Interviewer: How does a binder grip a surface where oily and aromatic side chains lie among charges and backbone groups that would otherwise bond to water? That is the problem posed by this thioredoxin-like fold domain-containing protein from Bacillota.

The target sequence is: MKHVRMMYLKGCPHCKAAFAMVKQLQEAYPELRDIHIETIEEQEHKELADSLDYWYVPTYFVDGEKLLEGVPSVDQIERVLRAAL

The starting nanobody is: EVQLVESGGGVVQPGGSLRLSCAASGFTVSGNDLYWYRQAAGIERELIAAIIGDDFAVYVDSVKGRFTISRDNSENTMYLQMNSLRAEDTGLYYCARGFPYYYRGGREKNIDSWGQGTLVTVSS

Predicted complex (target, then binder):
């Protein structure tokens, strides 16, 4: 499986939605349940966050490729997870 | 002109229910990210519920299972159904519209429009 990284901010409504969408998809689809997402709160990891090419949260990287940046939808999150398979 | 007008606040006993309304004008509620915030005395406004994207609802833990956010596109109105109310739910309730993005670094300009607030008091 490919490495999935999520950059997020604590208190961000879009980030909260993304977490809930991942949970919903993994509950619905057994094939997605083994995907591990490294979740990085950007204020706790400022040097790493500043080294990455993103401007909006949440942002998902799969093997270092940015696949989603900004307001998530369930379909977009599903595409990110399936790209990690 | 974008406007958001809350209504439905009032005084209710613990365990009671209220439904808040947020009437929108100047934009359609369909396709917009919409939020309910709450402000208790001496505390900053806190997000309590949101509708994101294609009607995906999210809630903070303190209200999950008790509150339901919804919208009615034909009435151009968002609602917050509040059940099993507790004293700690007392506060001013604001509806809000967000920008379609949230900047990294915690920038404050992610809400573009606020309502005026409606007061909810939960007391015995």

Designer: Every structure and outcome here is a computed view of the interface, and none is a laboratory measurement. Residues are numbered sequentially along each chain, without an antibody scheme. The best design so far is the incumbent.

Interviewer: How does R104I, in the binder's CDR3 loop, fare against the starting design?

Designer: It is predicted to fare worse. Arg104 lies against target Ala49, Tyr54 and Trp55, forms a salt bridge with target Asp50, and shares a backbone hydrogen bond with Trp55. Isoleucine is uncharged and branches close to the backbone, which may crowd that bond, but the design has no reliable pose to confirm this.

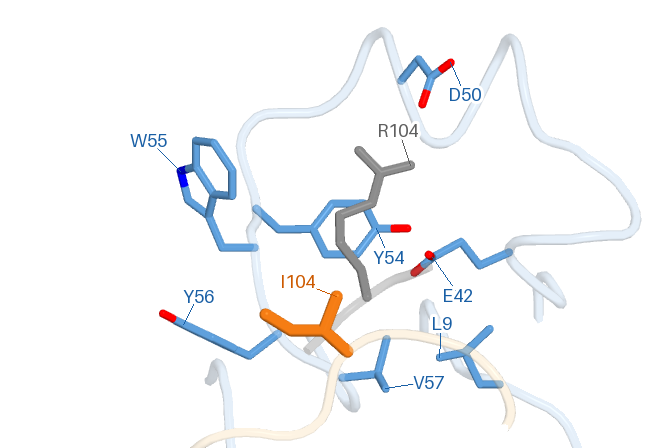
R104I is shown near target Asp50, Tyr54 and Trp55, with the old side chain gray, the new one orange and target residues blue. These views use one predicted model apiece and draw its polar contacts as dashes; only those that persist from model to model count as bonds in the text.

Interviewer: Is predicted binding worse or better with R104K?

Designer: Worse, and again the binder cannot be placed with confidence. Lysine keeps the positive charge but lacks arginine's flat guanidinium group, so charge alone seems insufficient beside target Asp50.

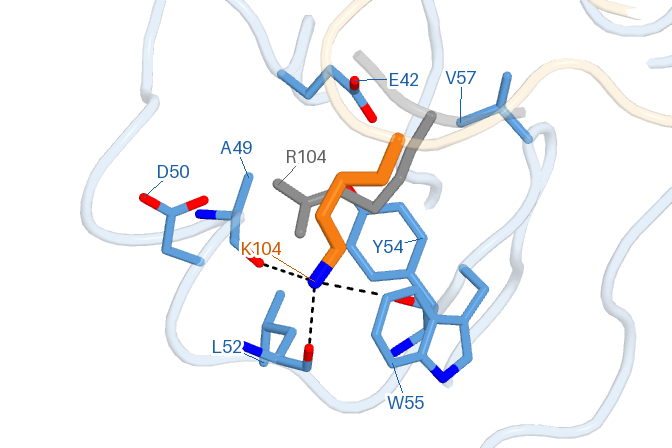
R104K is shown with target Ala49, Asp50 and Trp55.

Interviewer: Does removing the side chain, with R104G, make the binder stick better in the prediction?

Designer: No, predicted binding stays roughly where it was. Gly104 gives up the packing and the salt bridge but keeps the backbone bond to target Trp55, which suggests that this bond matters more. The incumbent keeps its arginine.

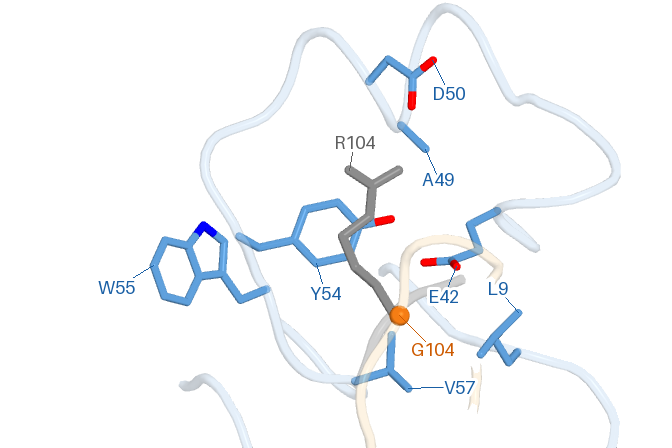
R104G is shown with target Asp50, Tyr54 and Trp55.

Interviewer: Is modelled binding better after R104M, or not?

Designer: It's worse. Methionine is long and flexible, yet cannot pair with target Asp50, and no dependable pose emerges. Length is apparently no substitute for arginine's shape and chemistry.

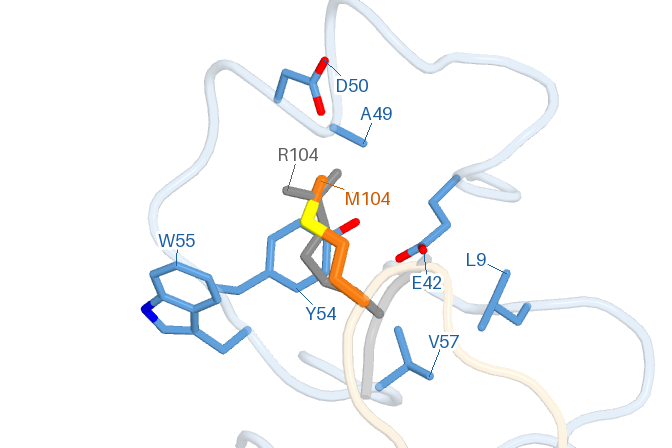
R104M is shown with target Ala49, Asp50 and Tyr54.

Interviewer: How does Y102L, also in CDR3, compare with the incumbent?

Designer: It is predicted to fare worse. Tyr102 nestles against target Leu9, Cys12, Pro13 and Val57, and its backbone bonds to that of Val57. The leucine design's placement is uncertain, but a smaller side chain plausibly covers this nonpolar patch less well than a ring.

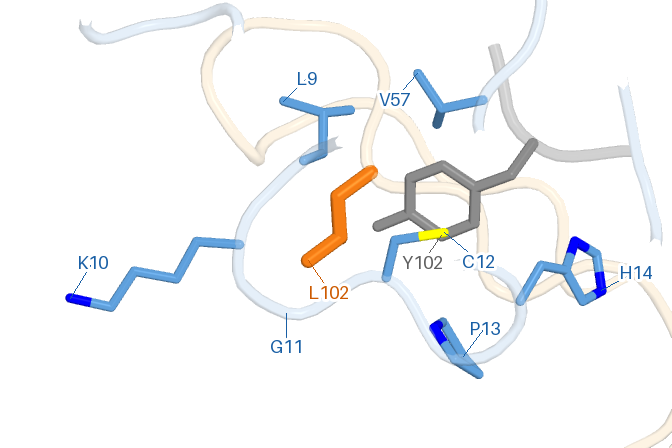
Y102L is laid onto the earlier design's pose beside target Leu9, Cys12, Pro13 and Val57.

Interviewer: With Y35F in CDR1 and G105L in CDR3 together, is expected binding worse or better?

Designer: Worse. In the incumbent, Tyr35 touches target Pro13 and hydrogen-bonds to target His14, while the Gly105 backbone bonds to target Glu42. Phenylalanine removes a hydroxyl, and leucine adds bulk and restricts the backbone. With no trustworthy pose and neither mutation appearing alone, either could be responsible.

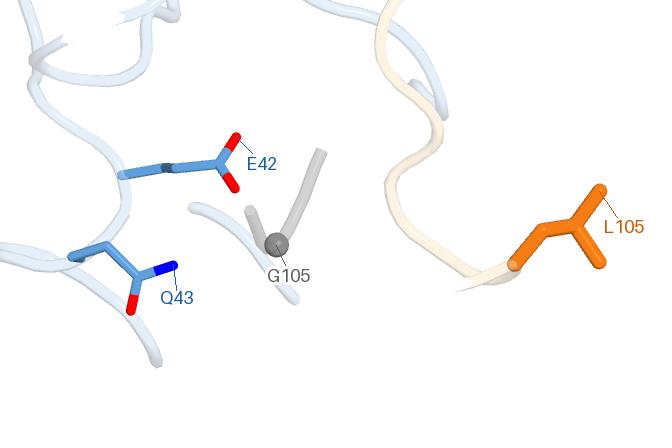
G105L is laid onto the earlier design's pose beside target Glu42 and Gln43.

Interviewer: Does Y102K improve the predicted grip?

Designer: No, it makes predicted binding worse, and leaves the pose unresolved. Lysine replaces the ring that covers target Leu9 and Val57 with a flexible, charged chain, which is probably costly to bury there.

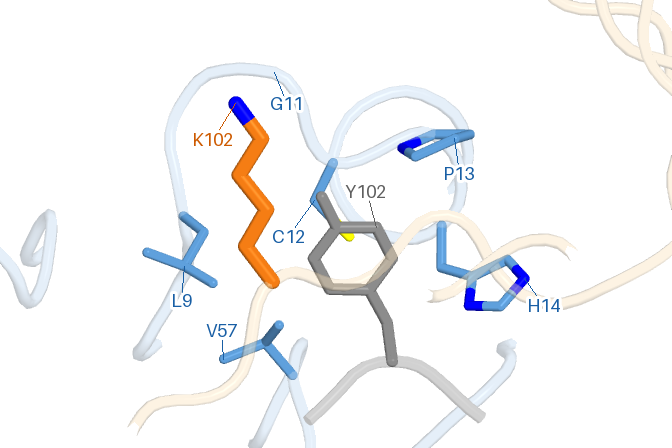
Y102K is laid onto the earlier design's pose beside target Leu9, Pro13 and Val57.

Interviewer: Is computed binding better after R104S, or not?

Designer: Not better; about unchanged. Ser104 loses target Ala49 and Asp50 but still touches target Tyr54. It retains the backbone pairing with target Trp55 and adds a hydrogen bond to that residue's backbone. Like glycine, it seems small enough to leave the pairing undisturbed. The starting design remains the incumbent.

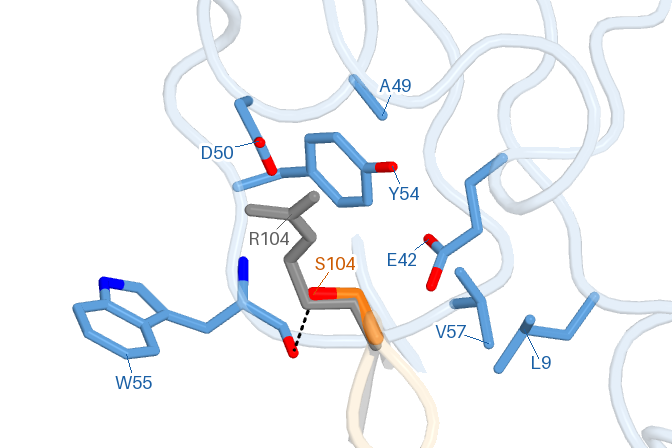
R104S is shown with target Asp50, Tyr54 and Trp55.

Interviewer: How does P100G, in CDR3, fare?

Designer: It fares far better in the prediction and becomes the incumbent. Proline and glycine both only graze target His14 and Val71, so the local contacts don't explain the gain. Elsewhere, binder Ala50 now meets target Pro13, and binder Phe56 leaves target Val74. Proline locks the backbone, so glycine may let the loop settle with less strain.

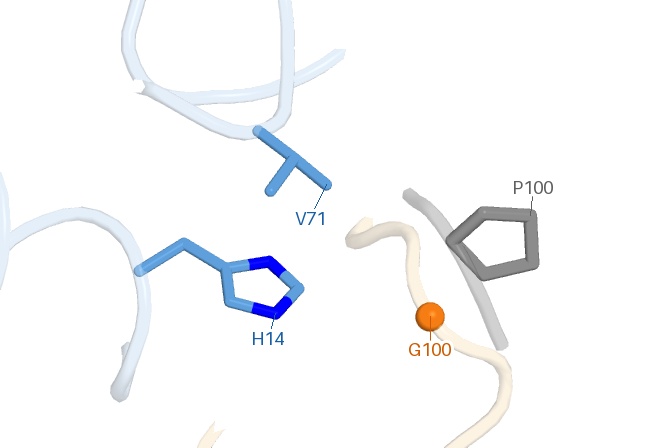
P100G is shown with target His14 and Val71.

Interviewer: On that background, is predicted binding worse or better with V58Y in CDR2?

Designer: Worse. Val58 rests on Lys16 and Ala17 of a target helix, whereas tyrosine keeps only Lys16. Binder Leu47 also loses target Lys16, and binder Ala50 and Ile52 lose target Pro13. The large ring may prop this face of the nanobody away from the helix.

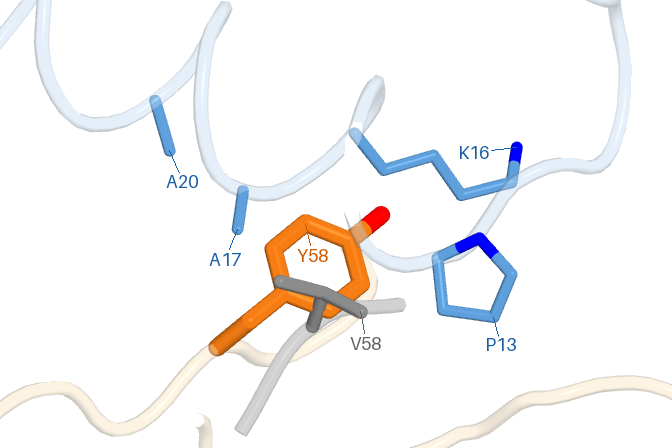
V58Y is shown with target Pro13, Lys16 and Ala17.

Interviewer: Is I52L, also in CDR2, expected to make the binder stick better?

Designer: Yes, it improves predicted binding, and joins P100G in the incumbent. Binder Ile52 touches target Pro13 and His14. Leucine keeps only His14, while binder Val58 gains Pro13. Moving the side chain's branch outward preserves its oily character and may let its neighbours fit the helix more comfortably.

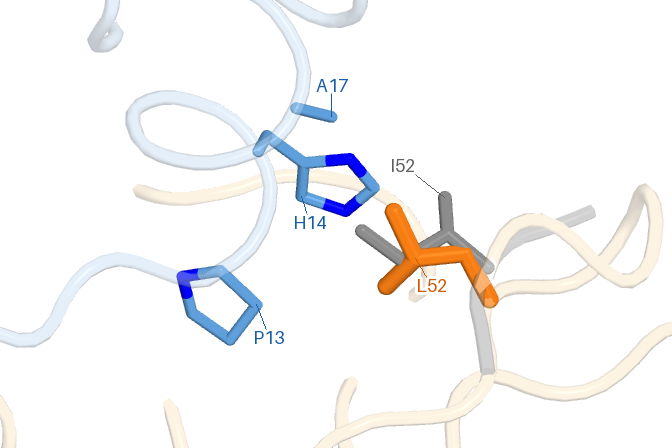
I52L is shown with target Pro13, His14 and Ala17.

Interviewer: Is modelled binding better after R104V, or not?

Designer: It's far worse. The incumbent's Arg104 has its earlier contacts plus a hydrogen bond to the backbone of target Ala49, while valine yields no credible pose. Like isoleucine, it may put bulk beside the backbone pairing with no polar bonds to compensate.

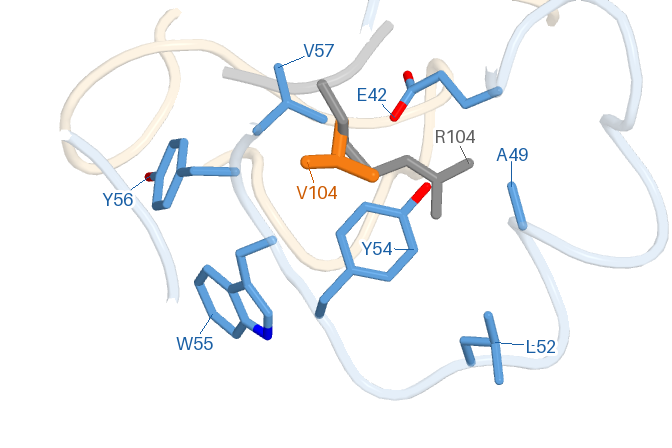
R104V is shown with target Ala49, Tyr54 and Trp55.

Interviewer: How does V58M fare against the incumbent?

Designer: It is predicted to fare far worse. Val58 now contacts target Pro13, Lys16 and Ala17. Methionine misses Ala17, and binder Leu47 loses target Lys16. Both losses also occur with tyrosine, which suggests that this spot suits a compact side chain.

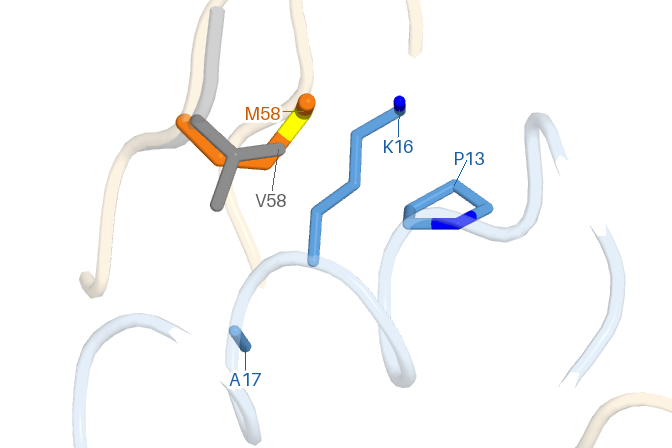
V58M is shown with target Pro13, Lys16 and Ala17.

Interviewer: Is computed binding worse or better with Y103P in CDR3?

Designer: Far worse. Either residue touches target Tyr56, but with proline, binder Ala50 and Val58 lose target Pro13, and binder Leu52 loses target His14. A bond from binder Tyr35 to His14 and a contact from binder Phe56 to target Val74 don't make up for it. Proline sits between residues that pair with the target's backbone, so its rigidity may shift the whole binder.

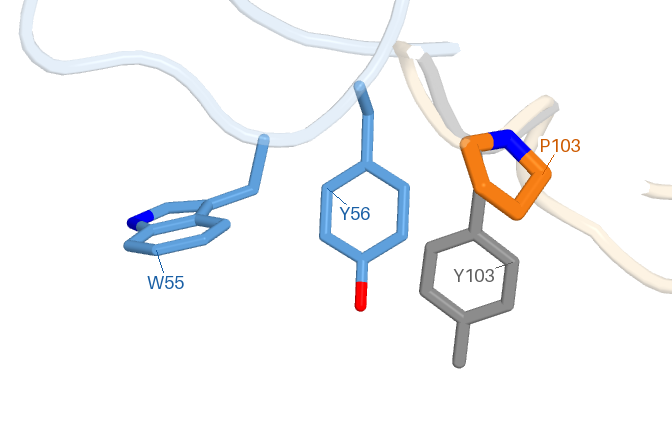
Y103P is shown with target Trp55 and Tyr56.

Interviewer: Do A50M in CDR2 and Y102V together strengthen predicted binding?

Designer: No, they make it far worse. Met50 touches target Pro13, as alanine does. Val102 keeps target Cys12 and Val57, including the backbone bond, but no longer reaches Leu9 or Pro13. Binder Leu52, Phe56 and Val58 also lose contacts with the target helix, though Phe56 gains target Val74. Crowding at 50, reduced coverage at 102, or both could be the cause.

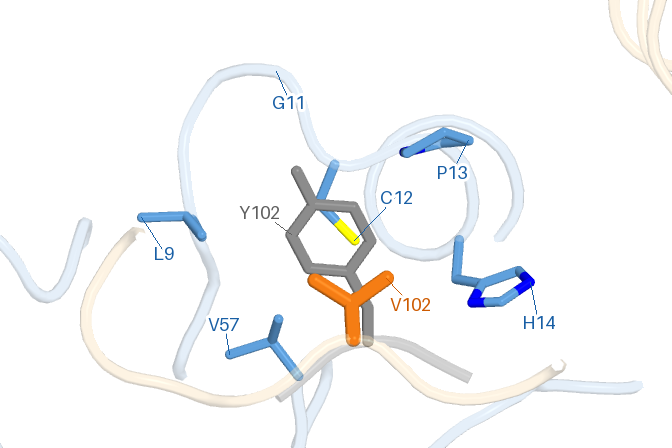
Y102V is shown with target Leu9, Cys12, Pro13 and Val57.

Interviewer: Is expected binding better after F56N in CDR2 with F99L in CDR3, or not?

Designer: Far better, yes, and both mutations enter the incumbent. Binder Phe56 lies on target Ala17 and Ala20, while asparagine merely brushes Ala17. Position 99 makes no consistent target contact with either side chain. The contacts don't explain this gain. A polar residue may suit the interface's edge, or leucine may help the loop's shape, but neither mutation can take the credit alone.

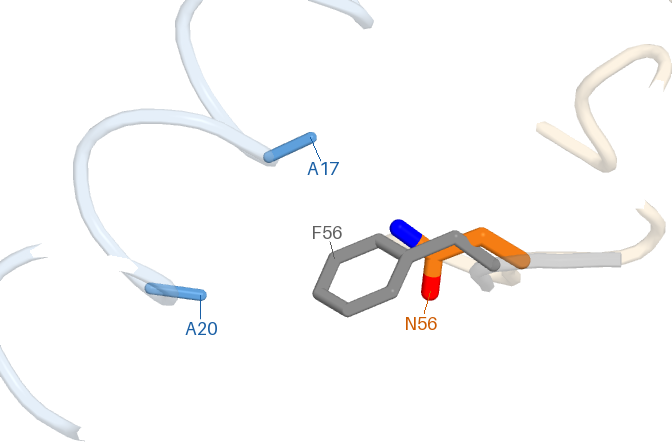
F56N is shown with target Ala17 and Ala20.

Interviewer: How does the design with Y101L and Y102E, both in CDR3, fare?

Designer: It is predicted to fare far worse. Leu101 touches target Tyr56, as tyrosine does. Glu102 keeps target Cys12, Val57 and the backbone bond, but trades Leu9 and Pro13 for His14. Binder Arg107 gains target Leu9 and Gly11, while binder Leu47 loses target Lys16 and binder Arg104 loses its bond to target Ala49. A charge on the nonpolar patch is a plausible cost, though the mutations' effects cannot be separated.

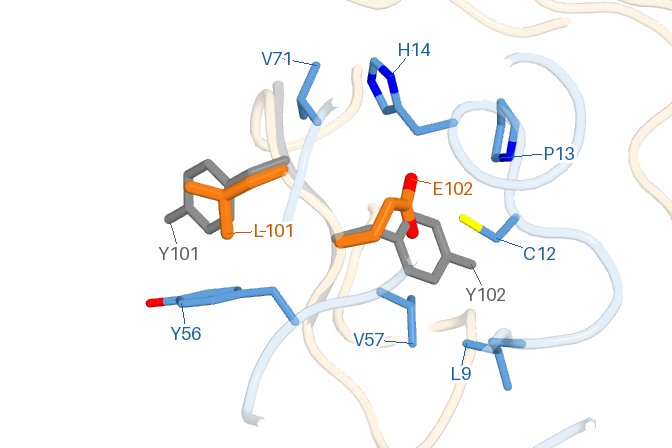
Y102E and Y101L are shown with target Leu9, Pro13, His14, Tyr56 and Val57.

Interviewer: Which design ranks best overall?

Designer: The one carrying I52L, F56N, F99L and P100G. It is predicted to bind far better than the start, and its interface is modelled with confidence.

Its sequence is: EVQLVESGGGVVQPGGSLRLSCAASGFTVSGNDLYWYRQAAGIERELIAAILGDDNAVYVDSVKGRFTISRDNSENTMYLQMNSLRAEDTGLYYCARGLGYYYRGGREKNIDSWGQGTLVTVSS

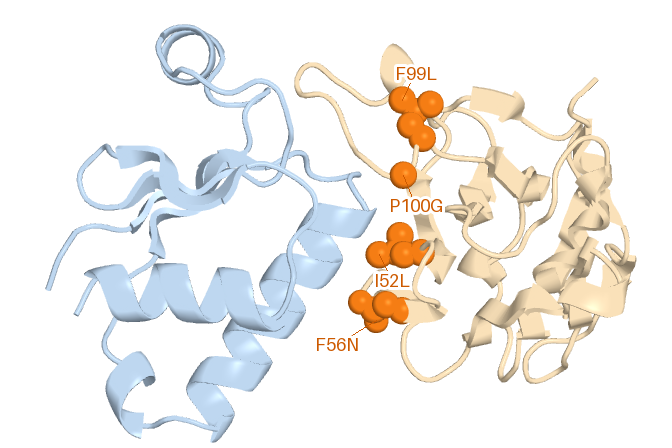
The whole final complex is shown with the target pale blue, the binder pale orange and the side chains that differ from the start as orange spheres.

Interviewer: So what does this target want from a binder?

Designer: The predictions favor a CDR3 that bonds through its backbone, from binder positions 102, 104 and 105 to target Val57, Trp55 and Glu42 respectively. They favor tyrosine at 102 to cover the patch around target Leu9 and Pro13, with binder Tyr101 and Tyr103 against target Tyr56. At 104, arginine reaches target Asp50, though glycine and serine do about as well in the starting design.

Against the target helix, they favor modest nonpolar side chains, especially binder Leu52 and Val58. Binder Tyr35, Ala50 and framework Leu47 gather around target Pro13, and binder Asp33 hydrogen-bonds to target His14. They also favor binder Gly100, and Asn56 with Leu99 as a pair, although these hardly meet the target.

The predictions argue against larger side chains at 58, proline at 103, and isoleucine, valine, methionine or lysine at 104. They also warn against giving up the tyrosine at 102, since every design here that does so ranks lower.